Interviewer: What surface does this 63-residue minibinder cover on its target, a DUF302 domain-containing protein from Sulfolobaceae?

The target sequence is: MHIVKCKFSFNECEEKIKNEIKRLNAILFTEIDHKKNAEEVGLELNKCKVLYFGNPKVGTILMQKKIEISYDLPLRVSIWEKDGETYIAYKLPSEIAKEYSIESEVLKKMDEFIQTIISSVT

The starting binder is: SNMTLDEVLKLFFDKADNDPTEESVREAYEELKEYAKENGMDDGIDVLDFFYGFEIAIIRAAQ

Predicted complex (target, then binder):
Amino acid sequence: MHIVKCKFSFNECEEKIKNEIKRLNAILFTEIDHKKNAEEVGLELNKCKVLYFGNPKVGTILMQKKIEISYDLPLRVSIWEKDGETYIAYKLPSEIAKEYSIESEVLKKMDEFIQTIISSVT
Amino acid sequence: SNMTLDEVLKLFFDKADNDPTEESVREAYEELKEYAKENGMDDGIDVLDFFYGFEIAIIRAAQ
């Protein structure tokens, strides 16, 4: 798992990542707002959100090779605020696929895809 | 004798990496898409379409 500092505020970082996902021809499937969920049960949490994204055609190629990888798909990033700074956590698709002994040419490009998104905000 | 999907994608990615222009990437995409059609690789066409759009987006961002 990789953790990097975003050069923007939490709200800007999230918005720029969402825009980059769209620009790179991918889909934002869902988001989970952990701070909102915590507030709904009366608990405190700094800003924290997980974005789930990718392309179902590419994900299906991997799942056709080994369906168990569905547990770790789609790709995701976690964004959180700590001590006035914003951080992003992610895994590389090639790192995820290694656990399932999957080899495919798409993995290198999927790594480039997420690295492009991360680089746009770091 | 037929290329696998991974081999088709490798040829496309190698072209995009070595000659990152919209014209060259489009030409490689059209050639490999035609190969995929002729060989009944319907899933390969869909994947090639996605990565074509991704490569074009990268090229345009660098302009």
């Amino acid at each position: 798992m990789h953790i990097v500092k975003c050069k923007f505020s939490f709200n800007e970082c999230e918005e720029k990542i969402k825009n980059e996902i769209k620009r790179l021809n991918a889909i934002l499937f869902t988001e989970i707002d952990h701070k909102k969920n915590a507030e709904e049960v009366g608990l405190e949490l700094n800003k924290c959100k997980v974005l789930y994204f990718g392309n179902p055609k590419v994900g299906t190629i991997l799942m056709q090779k080994k369906i168990e990888i569905s547990y770790d798909l789609p790709l995701r990033v976690s964004i959180w605020e700590k001590d006035g700074e914003t951080y992003i956590a992610y895994k590389l698709p090639s790192e995820i696929a290694k656990e399932y002994s999957i080899e495919s040419e798409v993995l290198k490009k999927m790594d480039e895809f997420i690295q492009t998104i991360i680089s746009s905000v770091t | 004798s037929n290329m696998t999907l991974d081999e088709v994608l490798k040829l496309f990615f190698d072209k995009a990496d070595n000659d990152p222009t919209e014209e060259s990437v489009r030409e490689a995409y059209e050639e490999l898409k035609e190969y995929a059609k002729e060989n009944g690789m319907d899933d390969g066409i869909d994947v090639l379409d996605f990565f074509y759009g991704f490569e074009i987006a990268i090229i345009r961002a660098a302009q």

Designer: It covers a nonpolar patch formed by target L24, V58, I61, V106 and F113, with charged residues alongside. Binder helix 3 lays V47, F50, F51 and F54 across it. From helix 1, D6 pairs with target K65, and D17 with target K108 and K109. All structures and outcomes here come from computation, not measurement.

Interviewer: What does the first step, D6E+L9M+D46I, do?

Designer: It is predicted to be damaging. Binder D6 holds target K65, S104 and E105, L9 grazes the surface, and D46 rests against target K57. The variant cannot be placed reliably, so the cause stays open.

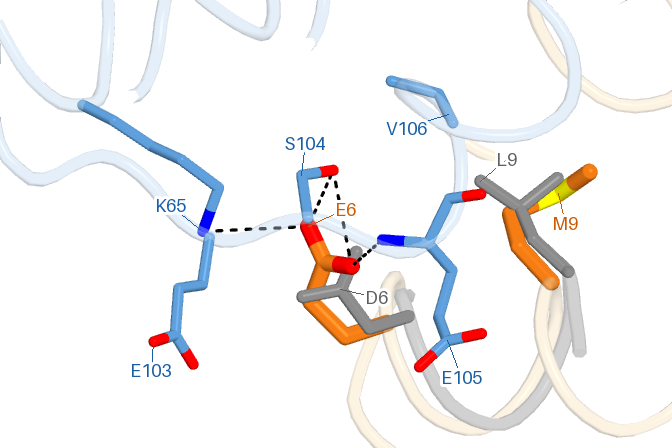
D6E and L9M near target K65, S104, E105 and V106, with old side chains gray, new ones orange and target residues blue. Throughout, dashed lines are the polar contacts of just the one model drawn; the text counts only contacts that most of the models share.

Interviewer: And L5I+F50Y+F54P?

Designer: The modelled interface deteriorates. Originally, binder L5 meets target I61, F50 meets N25, N55 and V58, and F54 meets L24 and F113. The new contacts are uncertain. Proline may disrupt helix 3, though its effect isn't isolated.

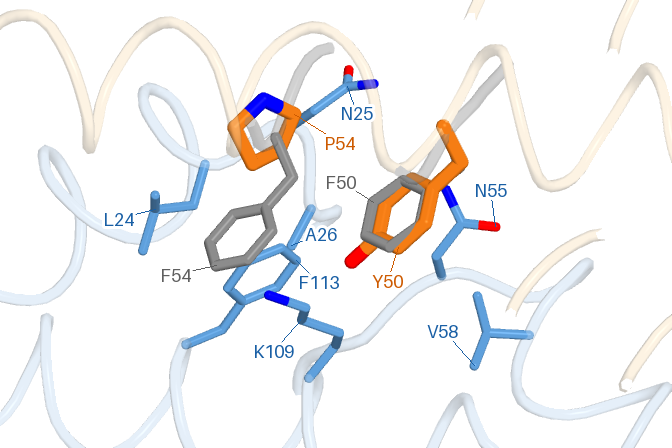
F50Y and F54P beside target L24, N25, V58 and F113.

Interviewer: What about F13L+A61M?

Designer: That is expected to reduce affinity. Binder F13 lies against target E105 and K109, while A61 just brushes R23. Leucine may cover those long side chains less well, but there is no dependable pose to check.

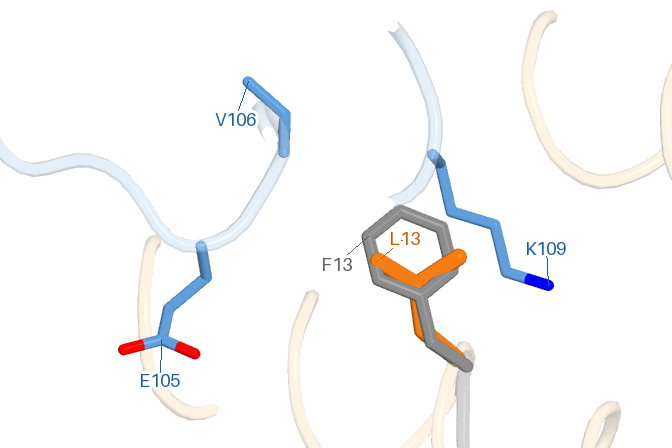
F13L with target E105, V106 and K109.

Interviewer: How does I45A+E55D+I58K fare?

Designer: It is predicted to be tolerated, with no gain, so it isn't kept. On helix 3, position 45 has no lasting target contact, and D55 retains the salt bridge to target K109. Binder K58 pairs with target E112 but approaches the positive K109, and binder D6 loses its hydrogen bond to S104. Gains and losses may cancel.

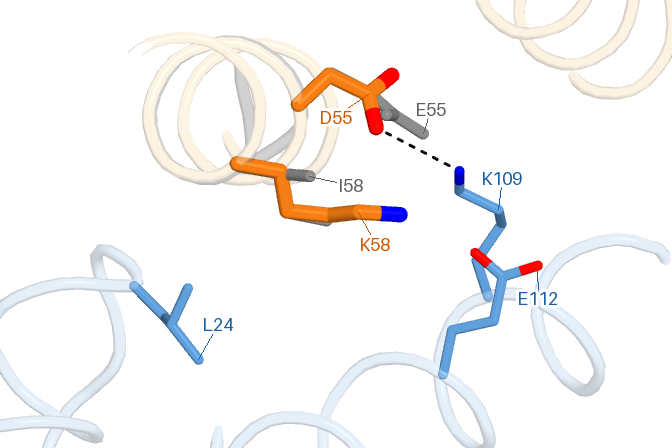
I58K and E55D near target L24, K109 and E112.

Interviewer: And F54H alone?

Designer: The replacement is predicted to be damaging. Phenylalanine sits against target L24 and F113, whereas the histidine variant has no trustworthy placement. A polar ring probably suits those oily neighbours poorly.

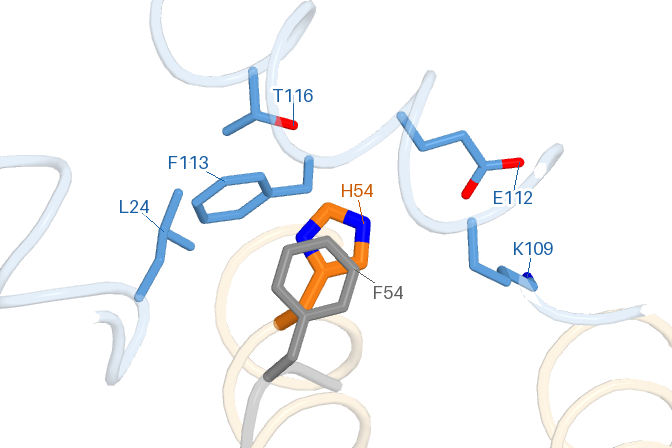
F54H beside target L24 and F113.

Interviewer: What happens with D6N+F13Y+E55I?

Designer: The modelled interface deteriorates sharply. The binder gives up the charges that pair with target K65 and K109, and adds a hydroxyl to the ring beside target E105. Lost salt bridges are a plausible cause, though the new arrangement is unresolved.

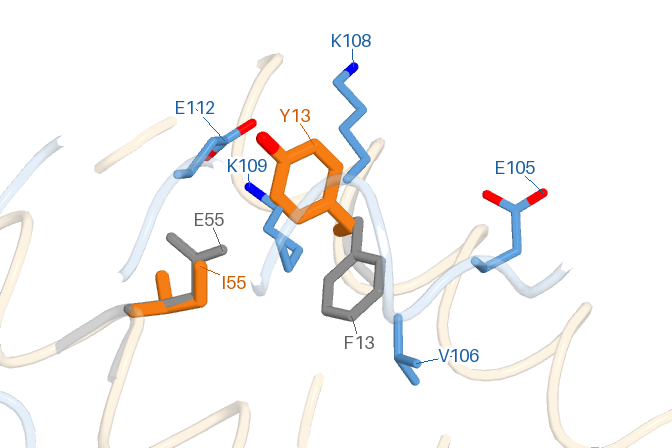
F13Y and E55I, laid onto the earlier design's pose, near target E105 and K109.

Interviewer: And F54L?

Designer: It is expected to enhance affinity, and replaces the start as the best design so far. Leucine keeps contact with target F113, though not L24, and binder F50 now reaches F113 too. Binder D6 loses its S104 hydrogen bond and E105 packing. A smaller, still nonpolar side chain may let helix 3 settle better.

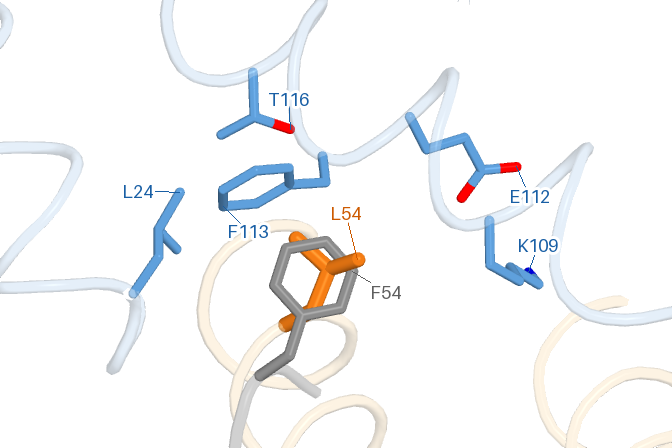
F54L among target L24, K109 and F113.

Interviewer: What does I56M do?

Designer: It is predicted to be neutral and is left behind. Neither side chain at this helix 3 position engages the target steadily.

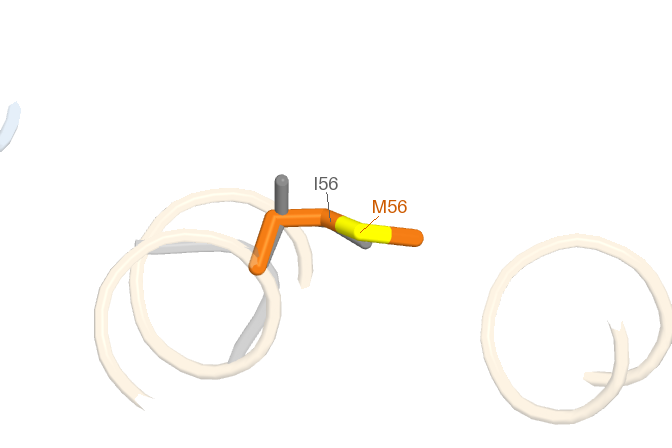
I56M, with no target residue close enough to draw.

Interviewer: How about L32G+A36L+I58K?

Designer: The modelled interface improves, and all three carry forward. Positions 32 and 36, on helix 2, make no lasting target contact. Binder I58 only skims target E112 and T116, whereas K58 forms a salt bridge with E112, despite nearby K109. Binder D6 regains target S104, and L54 reaches L24. The new bridge may help, but it also appears in the earlier neutral combination, so lysine cannot take sole credit.

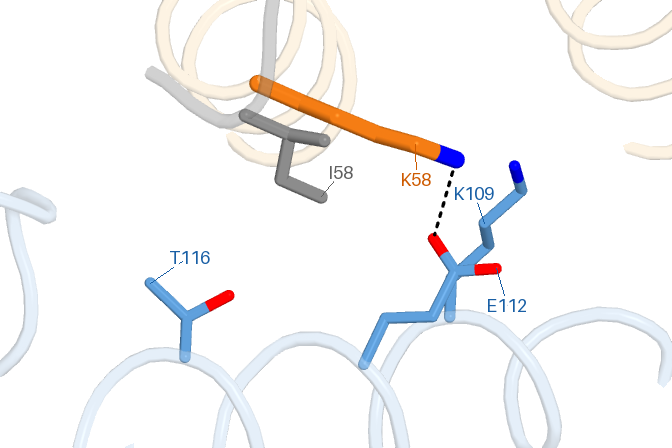
I58K near target K109, E112 and T116.

Interviewer: And E31V+I45A?

Designer: The pair is predicted to be advantageous and joins the best design so far. Neither position, on helices 2 and 3 respectively, holds the target before or after. Binder D43 gains a salt bridge to target K57, so the benefit may be indirect.

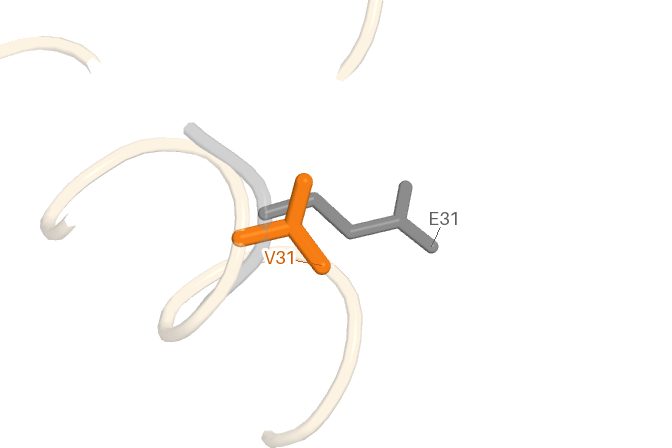
E31V, with no target residue within drawing range.

Interviewer: What comes of D6H+F13N+F50H?

Designer: It is expected to reduce affinity greatly. It removes the acid paired with target K65, the ring against E105 and K109, and the phenylalanine spanning N25, A26, N55, V58 and F113. No reliable pose emerges, and the blame cannot be divided.

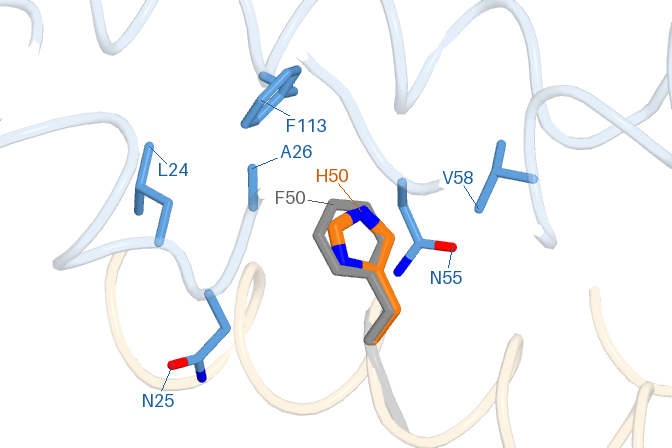
F50H, laid onto the earlier design's pose, near target N25, N55, V58 and F113.

Interviewer: And S24A?

Designer: It is predicted to be tolerated, without benefit, and isn't retained. This helix 2 position has no stable target partner either way. Binder F50 loses touch with target A26, apparently at little cost.

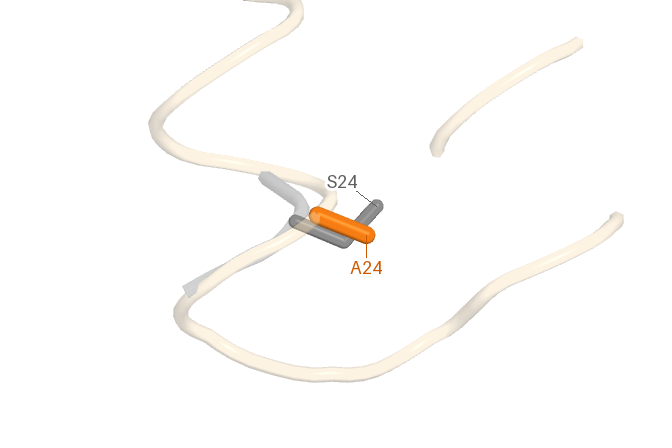
S24A, with no target residue near enough to show.

Interviewer: What does F13R do?

Designer: The modelled interface deteriorates severely. Arginine trades packing against target E105 and K109 for a salt bridge to E105, and brings positive charge near K108. Binder D17 loses its bridges to target K108 and K109, and D43 its bridge to K57. An uncharged ring seems to suit this lysine-rich spot better.

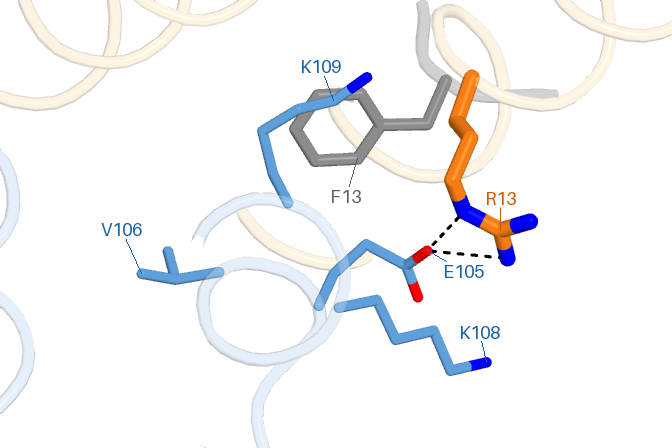
F13R beside target E105, K108 and K109.

Interviewer: And L54A?

Designer: It is predicted to be highly damaging. Leucine touches target L24 and F113, while alanine holds neither. Taken with phenylalanine and histidine, this suggests a preference for a medium-sized nonpolar side chain.

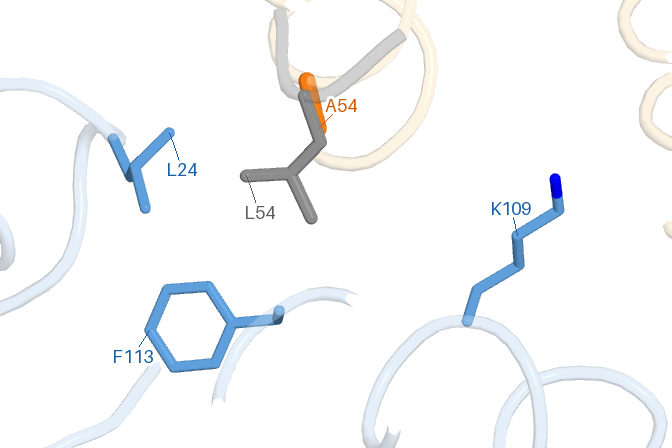
L54A with target L24, K109 and F113.

Interviewer: How does L9I+D17Y fare?

Designer: This step is expected to reduce affinity substantially. Binder position 9 only grazes target V106 either way. Y17 gives up the bridges to target K108 and K109 and finds no steady substitute, while packing against target E105 and I61 also recedes. The missing negative charge is a likely cause, though not isolated.

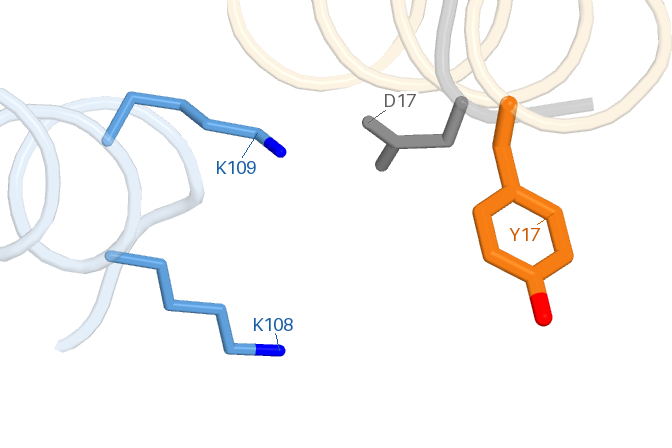
D17Y near target K108 and K109.

Interviewer: And D6E+D43E+F50W?

Designer: The modelled interface improves, making this the best design so far. W50 keeps most of phenylalanine's packing and hydrogen-bonds to the backbone of target L24 and N25, which its ring NH allows. Binder E6 keeps the bridge to target K65 and adds hydrogen bonds to S104 and the E105 backbone, while E43 lets go of K57. The added bonds plausibly outweigh that loss, but no replacement is assessed alone.

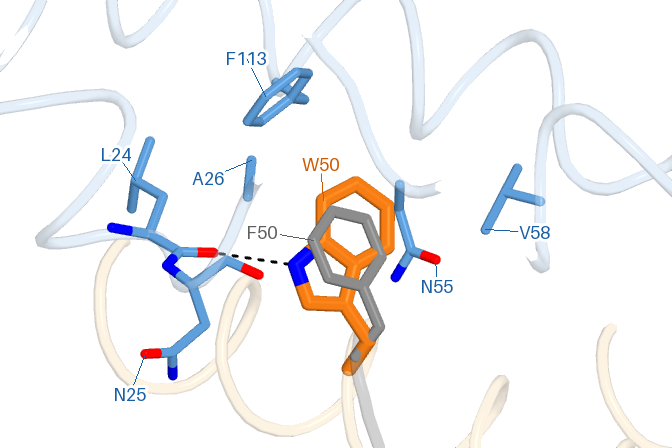
F50W among target L24, N25, N55, V58 and F113.

Interviewer: What about L5P+E6Y?

Designer: It is predicted to be strongly damaging. Binder Y6 leans on target K65 and V106 but loses glutamate's salt bridge and hydrogen bonds. P5 drops a faint contact with target I61 and may distort helix 1, where D17 also loses its bridge to target K108.

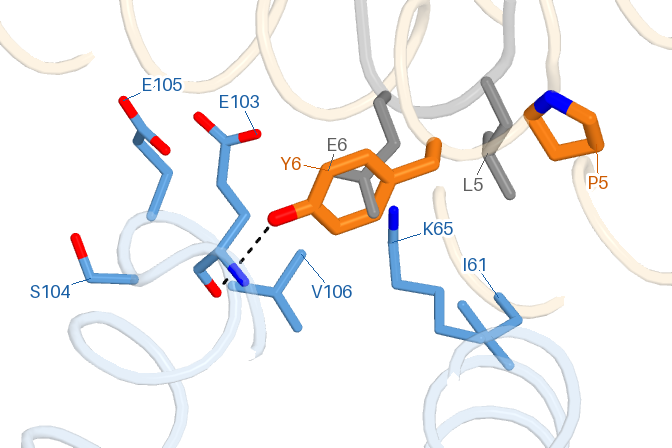
E6Y and L5P near target I61, K65, S104 and V106.

Interviewer: Which design is best overall?

Designer: The one carrying D6E+E31V+L32G+A36L+D43E+I45A+F50W+L54's replacement of phenylalanine+I58K. It is predicted to be far better than the start, with a confidently modelled interface.

Its sequence is: SNMTLEEVLKLFFDKADNDPTEESVREAYEVGKEYLKENGMDEGADVLDWFYGLEIAKIRAAQ

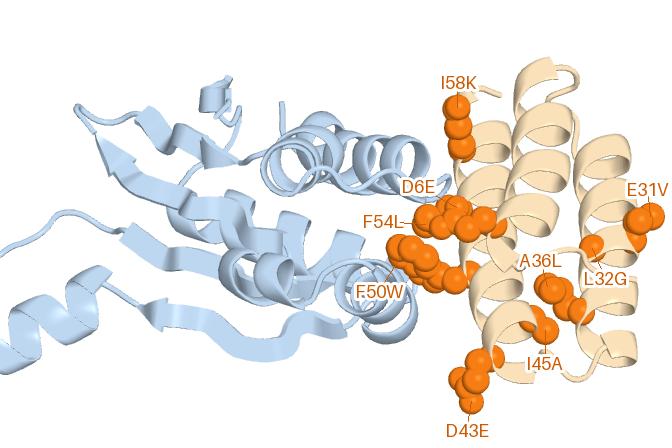
The whole final complex, with the target pale blue, the binder pale orange and side chains that differ from the start as orange spheres.

Interviewer: So what does this target want from a binder?

Designer: The predictions favor a nonpolar face on helix 3, with binder V47 against target I61, F51 against V58 and V106, and a medium-sized L54 against L24 and F113. At position 50, they favor a design with tryptophan, which both packs and donates a hydrogen bond to the target backbone.

Around that face, they favor complementary charges: binder acids at 6, 17, 46 and 55 facing target K65, K108, K57 and K109, and a lysine at 58 facing E112. Phenylalanine remains the preferred residue at binder position 13.

The clearest things to avoid, from single replacements, are arginine at 13 and histidine or alanine at 54. Combined replacements also argue, less directly, against putting proline in the contact helices or removing the acids at 6, 17 and 55.